# A nanobody against a DUF2007 protein, mutant by mutant

The target was a DUF2007 domain-containing protein from Bacteroidota.

Target sequence: MNKDWEKVLTTKLPHQAALAKAKLAEQDIDAVIINKQSSAYPMFGMHEVYVPVKNAIIARLIIEHETTNS

Starting nanobody: AVQLQASGGGFVQPGGSLRLSCAASGFTFSNYTMGWFRQAPGKEREFVSAIYAHTGKTYYADSVKGRFTISRDNSKNTVYLQMNSLRAEDTATYYCAADMVVPGDLNLAEDYDYWGQGTQVTVSS

Predicted structure:
Amino acid sequence: MNKDWEKVLTTKLPHQAALAKAKLAEQDIDAVIINKQSSAYPMFGMHEVYVPVKNAIIARLIIEHETTNS
Amino acid sequence: AVQLQASGGGFVQPGGSLRLSCAASGFTFSNYTMGWFRQAPGKEREFVSAIYAHTGKTYYADSVKGRFTISRDNSKNTVYLQMNSLRAEDTATYYCAADMVVPGDLNLAEDYDYWGQGTQVTVSS
């Protein structure tokens, strides 16, 4: 089992992390969402998406296409 | 060792222009989102602009939209900020920043792993 995972997205929006995981799954890329709270501001959730290292560059490209900020 | 070296700052009159450069080394530049932030004395650091690594999509703070343009040259490992129609309120130290993780919140400085030492921009008559 490959134990090397790489963080590809950070967001405070849980739906953005969930959409990213769903889009990655459409491309057969495994993704895990980890919710980390800030130690300074524990009411803020920070969602991180991890993928296997071999998929990290492609995963970042997919995620960048899904952002709507301009 | 990762290094970001910002340059191109200076003194300029209102309405003038400056072009900032940030040269990167120690990482695969084409994989990194690059951002510009600025901080005036006594104020919090604020987001100016960013450019995504793989799509090249660009983003701007409302206060600089239409006046500033971010670009990157992956062959030179450099990100640029063209600053036109400068105003006194643009006076600040400008910092470049880099992050390989896609920042869902481009304006959050804490999402960027690497930072340059900054270059001073002073807009005064």

Every structure and every effect on binding described here was computed, not measured.

## CDR3 and the target's strand

The first mutant carried Gly104Lys in the binder's CDR3 loop, where the glycine had made a backbone-to-backbone hydrogen bond with target Thr10. Basically, Gly104Lys pushed predicted binding downward, and the starting design remained the parent. The mutant could not be placed reliably on the target. A backbone lying so close to a strand may leave little room for a side chain.

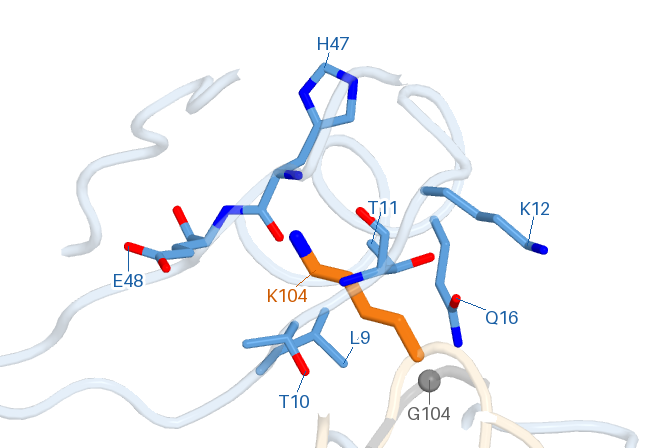
Gly104Lys laid onto the parent's pose near target Thr10, Lys12 and Gln16, with the old residue in gray, the new one in orange and target residues in blue. Here and below, any dashes link polar atoms that lie close in one sampled model; the description keeps to bonds found in a majority of the models.

Next came Asp99Leu and Val101Ser, both in CDR3. Asp99 had no lasting contact with the target, while Val101 lay against the target strand from Lys7 to Thr10. So here was the deal with this mutant: it was predicted to bind better, and it became the parent.

Leu99 only grazed target Lys7 and Thr10, while Ser101 stayed against the strand and hydrogen-bonded to Thr10. Binder His54 gained contact with target Ile57 and a hydrogen bond to Arg60, and binder Met100 left target Arg60 for Glu6. A smaller residue at 101 may have let the loops resettle, but either mutation could have supplied the gain.

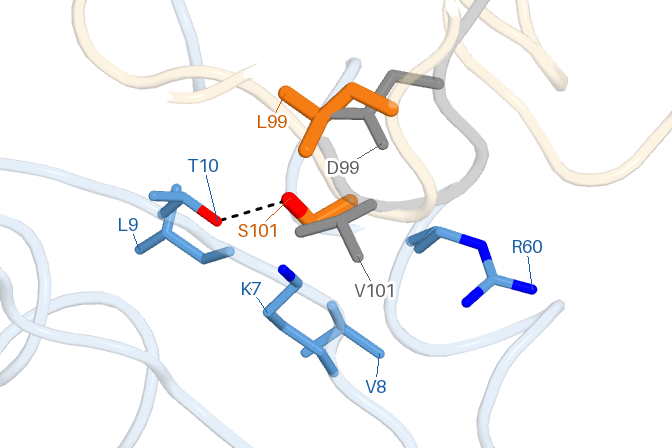
Asp99Leu and Val101Ser beside target Lys7 to Thr10 and Arg60.

## Between strand and helix

Lys57Ser in CDR2 was paired with Pro103Val in CDR3. Lys57 had hydrogen-bonded to the backbone of target Thr67, and Pro103 had brushed target Thr10, Thr67 and Asn69. The predicted outcome was a large loss of affinity, so neither was kept. No dependable model of the complex emerged. Serine may have been too short to reach the target, or the loop may have needed proline's stiffness.

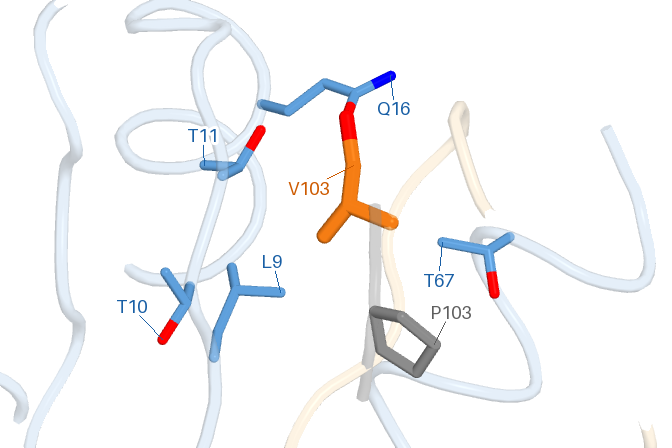
Pro103Val with target Leu9, Thr10, Gln16 and Thr67.

Val102Leu and Asp113Tyr both changed CDR3. Val102 had paired its backbone with those of target Val8 and Thr10 while resting against Arg60, Ile63 and Glu64 on the target helix. Asp113 had formed a salt bridge with target Lys7. Taken together, the mutations appeared to strongly disfavor modelled binding, and the parent stayed. The mutant's position on the target was uncertain. Leucine may have crowded the space between strand and helix, and tyrosine lacks the charge for a salt bridge.

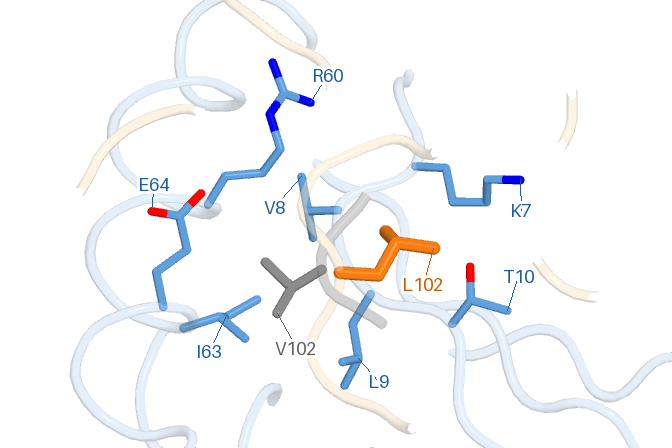
Val102Leu laid onto the parent's pose among target Val8, Thr10, Arg60, Ile63 and Glu64.

Val102Ser changed only that same valine, with its contacts to both strand and helix. The predicted grip on the target loosened sharply, and valine was retained. There was no trustworthy pose to inspect. Serine can make the same backbone hydrogen bonds, so the loss probably reflected valine's nonpolar packing or the preference of its branched side chain for an extended backbone.

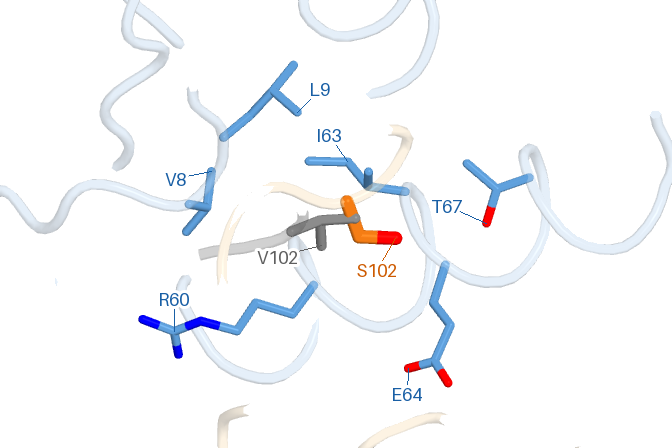
Val102Ser with target Val8, Leu9, Arg60, Ile63 and Glu64.

## The patch around target Met46

Asp111Leu replaced a CDR3 aspartate that had rested against target Thr10 and Met46. Against the parent, this mutant won on predicted affinity, and the mutation was carried forward. Leucine touched the same target residues, which suggested that the gain came from better-matched chemistry. A methionine side chain and a threonine methyl group suit a hydrocarbon neighbor, whereas a carboxylate pays to shed water there and gets little back.

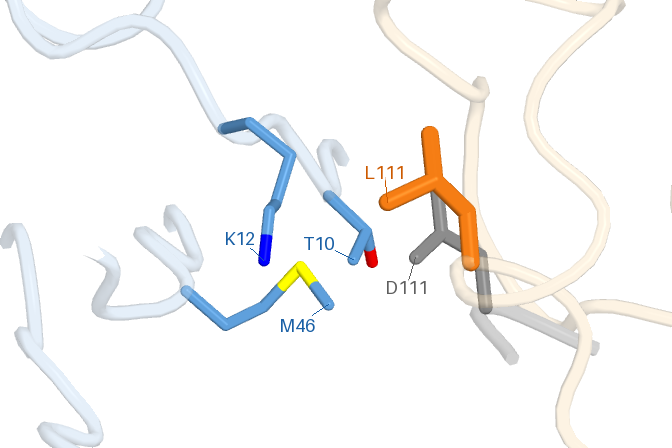
Asp111Leu beside target Thr10, Lys12 and Met46.

## CDR2 and the target's helix

Tyr52Arg in CDR2 came with Leu108Gly in CDR3. Tyr52 had leaned on target Glu64 and Thr67 and hydrogen-bonded to Asn69, while Leu108 had just reached target Lys12. Basically, the pair pushed predicted binding steeply downward and was dropped. The binder took a different pose, with Arg52 touching only target Glu64 and Gly108 making no consistent contact. A positive charge near that glutamate apparently could not make up for losing the ring, loosening CDR3, or both.

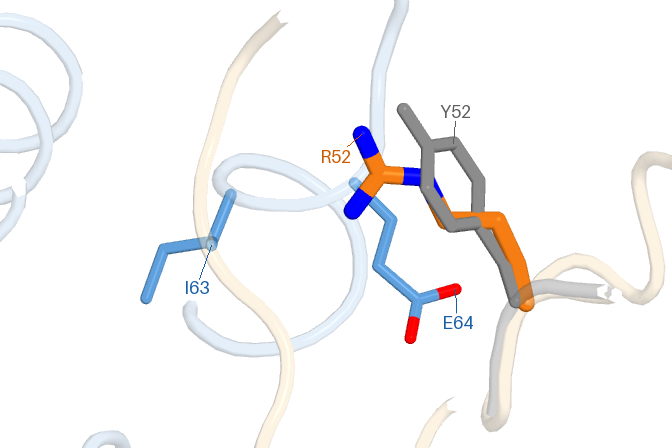
Tyr52Arg near target Ile63 and Glu64, with the parent laid onto the new pose.

Thr55Tyr and Tyr59Asn both fell in CDR2. Thr55 had hydrogen-bonded to target Glu64 through both backbone and side chain and had touched His65, while Tyr59 had rested on target Asn69. Here was the deal with this pair: it was expected to bind far worse, so the parent stood.

Tyr55 reached target Leu61 and kept the backbone bond to Glu64 but lost the side-chain bond, and Asn59 had no regular partner. Binder Tyr52 and Lys57 picked up target Thr68. However, binder Ala53 lost its bond to target Glu64, and binder His54 lost its contact with target Ile57 and its bond to Arg60. The new contacts probably did not repay the disrupted hydrogen bonds.

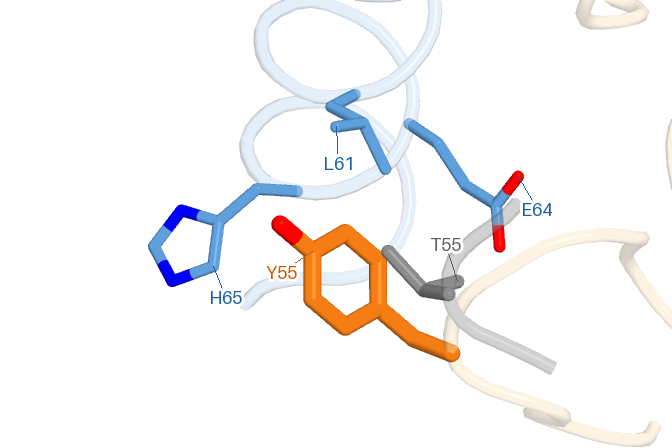
Thr55Tyr against target Leu61, Glu64 and His65.

## Across the strand and helix faces

Ser101Gly and Leu106Met returned to CDR3. Ser101 had lain along target Lys7 to Leu9 and hydrogen-bonded to Thr10, and Leu106 had touched target Asn69. The predicted outcome was a gain of affinity, making this mutant the parent.

Gly101 only skimmed target Lys7, Val8 and Arg60, and Met106 made no stable contact, so local contacts did not explain the gain. Elsewhere, binder Asn31 in CDR1 settled against target Arg60 with a hydrogen bond, binder Val102 let go of that arginine, and binder Tyr52 bonded to target Thr67. The binder may have seated itself better, though the two mutations were not tested separately.

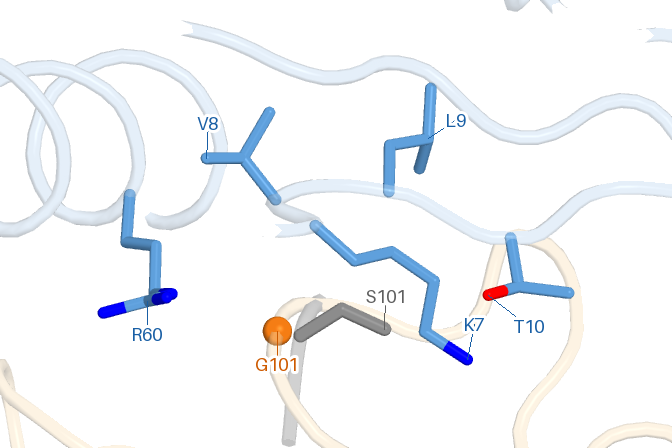
Ser101Gly beside target Lys7 to Thr10 and Arg60.

Tyr52Ser replaced the CDR2 tyrosine that now lay against target Glu64 and hydrogen-bonded to Thr67. Taken on its own, Tyr52Ser appeared to disfavor computed binding, and it was not kept. Serine still touched target Glu64 and hydrogen-bonded to it instead of Thr67. Binder Asn31 lost its bond to target Arg60, and binder Thr55 lost contact with target His65. The ring may therefore have helped position its neighbors along the helix.

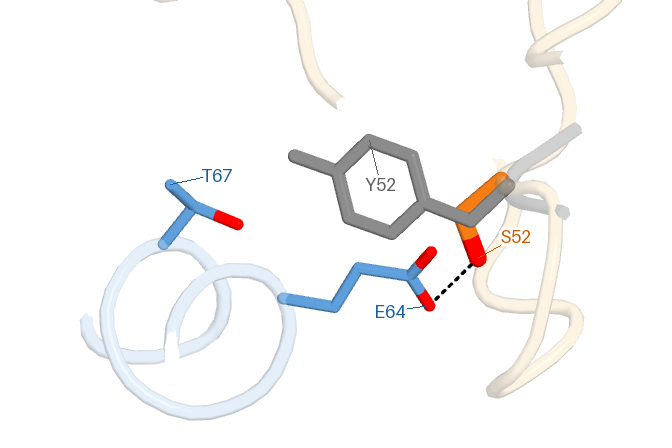
Tyr52Ser with target Glu64 and Thr67.

Pro103Val and Gly104Tyr altered adjacent CDR3 residues. Pro103 had lightly touched target Leu9 and Thr10, and Gly104 had bonded to the backbone of target Thr10. The mutant's modelled grip loosened greatly, leaving the parent in place.

Val103 kept proline's light contacts, and binder Val102 regained target Arg60. Tyr104 spread over target Leu9, Gln16, Ile63 and Thr67, but its backbone bond to Thr10 was gone. Together with Gly104Lys, this suggested that glycine permits a backbone pairing worth more than extra packing. Pro103Val, present in an earlier large loss, may have shared the blame.

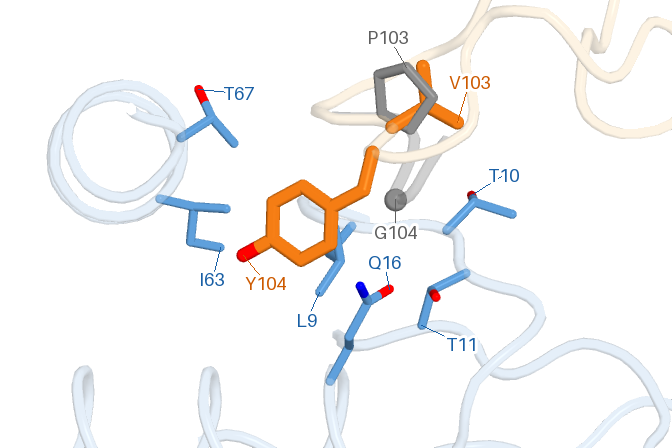
Pro103Val and Gly104Tyr among target Leu9, Thr10, Gln16, Ile63 and Thr67.

Thr55Asp and Tyr59Phe revisited CDR2. Thr55 still had its hydrogen bonds to target Glu64 and its contact with His65, while Tyr59 now only grazed target Thr67 and Thr68. Against the parent, the mutant lost heavily on predicted affinity and was set aside. It could not be positioned with confidence. Repulsion between the new aspartate and target Glu64 was a plausible cause, although Tyr59Phe could have contributed.

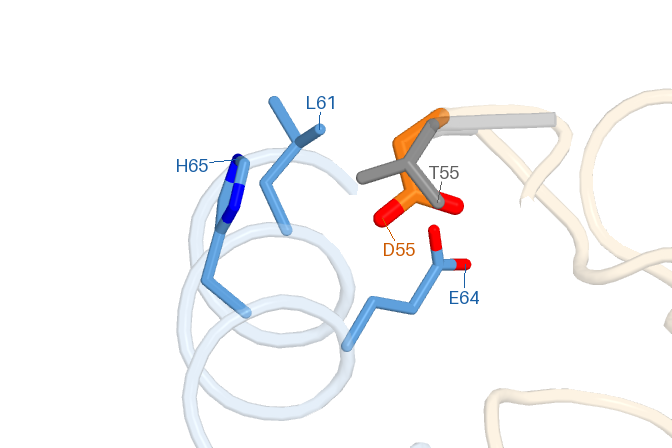
Thr55Asp laid onto the parent's pose near target Leu61, Glu64 and His65.

Leu99Asn changed a CDR3 leucine that had made only glancing contact with target Lys7 and Thr10. Basically, it left predicted binding about where it was, and leucine stayed. Asparagine hydrogen-bonded to both target residues, while binder Tyr52 lost its bond to target Thr67. That loss, along with the cost of pulling an amide out of water, may have cancelled the benefit.

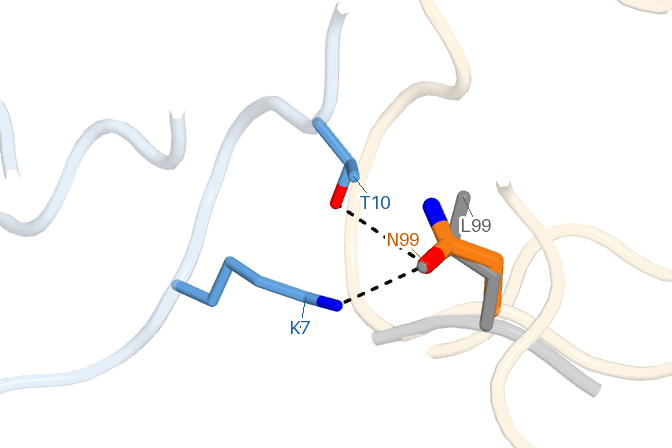
Leu99Asn beside target Lys7 and Thr10.

## Around target Glu64 and Thr67

Tyr52Leu put a branched hydrocarbon where the binder's tyrosine had met target Glu64 and bonded to Thr67. The deal with this mutant was that it was predicted to bind far worse, so tyrosine remained. No reliable pose was found. Since leucine fared worse than even serine, nonpolar bulk seemed a poor substitute for a flat ring bearing a hydroxyl.

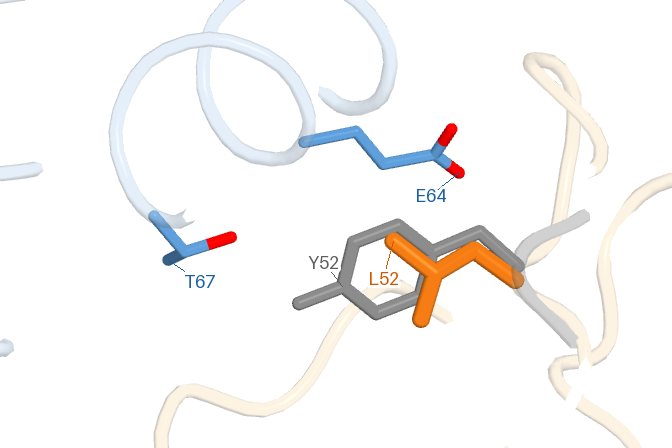
Tyr52Leu laid onto the parent's pose beside target Glu64 and Thr67.

Tyr52Ile and Thr55Ser changed two binder residues that had both contacted target Glu64, with Tyr52 also reaching target Thr67 and Thr55 reaching target His65. The prediction was a large loss of affinity, and the parent was kept. The binding geometry was unresolved. Serine preserves threonine's hydroxyl, so the missing ring seemed the likelier cause, but this pair could not establish that.

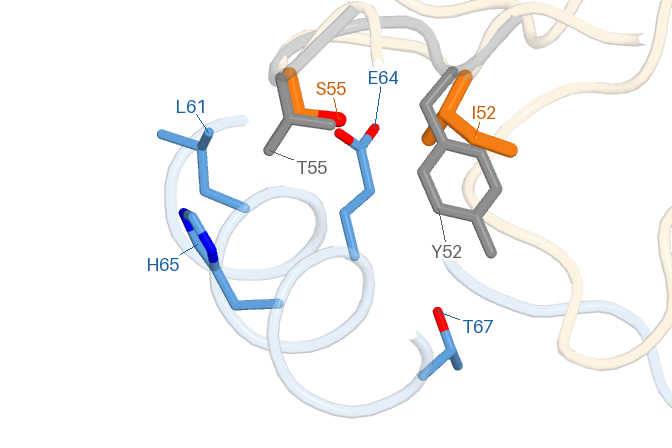
Tyr52Ile and Thr55Ser laid onto the parent's pose near target Leu61, Glu64, His65 and Thr67.

Asn31Val in CDR1 was combined with Tyr52Arg in CDR2. Asn31 had touched and hydrogen-bonded to target Arg60, and Tyr52 had engaged target Glu64 and Thr67. Taken together, these mutations appeared to strongly disfavor predicted binding, and neither was adopted. The complex was too uncertain for its contacts to be read. Valine's side chain cannot hydrogen-bond and arginine lacks the ring, so the hold on the helix may have weakened in both places.

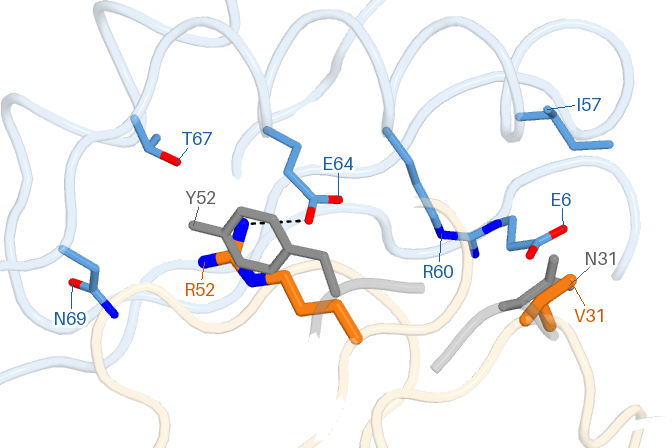
Asn31Val and Tyr52Arg with target Ile57, Arg60, Glu64 and Thr67.

## The whole interface

The best design was the parent established by Ser101Gly and Leu106Met. It differed from the start by Asp99Leu, Val101Gly, Leu106Met and Asp111Leu, all in CDR3. Its interface was modelled with confidence, and it was predicted to bind far better than the start.

Final nanobody: AVQLQASGGGFVQPGGSLRLSCAASGFTFSNYTMGWFRQAPGKEREFVSAIYAHTGKTYYADSVKGRFTISRDNSKNTVYLQMNSLRAEDTATYYCAALMGVPGDMNLAELYDYWGQGTQVTVSS

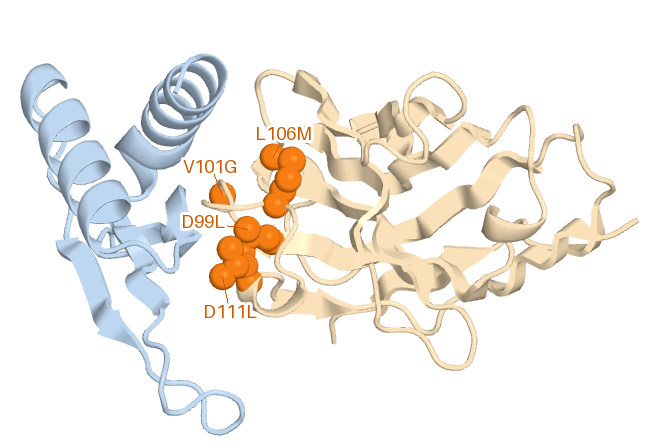
The final complex, with the target in pale blue, the binder in pale orange and side chains that differ from the start as orange spheres.

Along the target's strand, the predictions favored a close-fitting CDR3 backbone, with binder Val102 paired to target Val8 and Thr10 and binder Gly104 paired to Thr10. They preferred compact, nonpolar valine at 102, no side chain at 104, and leucine over aspartate at 111, beside target Met46. Smaller residues at binder position 101 accompanied gains, always alongside another mutation, while 99 accepted leucine or asparagine. Acidic binder residues Glu110 and Asp113 formed salt bridges with target Lys12 and Lys7, respectively, though neither was tested alone.

On the helix, the predictions favored surrounding target Glu64 with the binder's Tyr52 ring, its Thr55 hydroxyl and its backbone from Ala53 to Thr55. Binder His54 lay along the helix, and polar Asn31 met target Arg60.

The predictions argued against replacing binder Tyr52, Val102 or Gly104. On the weaker evidence of paired mutations, they also discouraged a bulky or acidic residue at binder position 55 and the removal of Pro103. Extra contacts were not favored when they came at the expense of the backbone hydrogen bonds to target Thr10 and Glu64.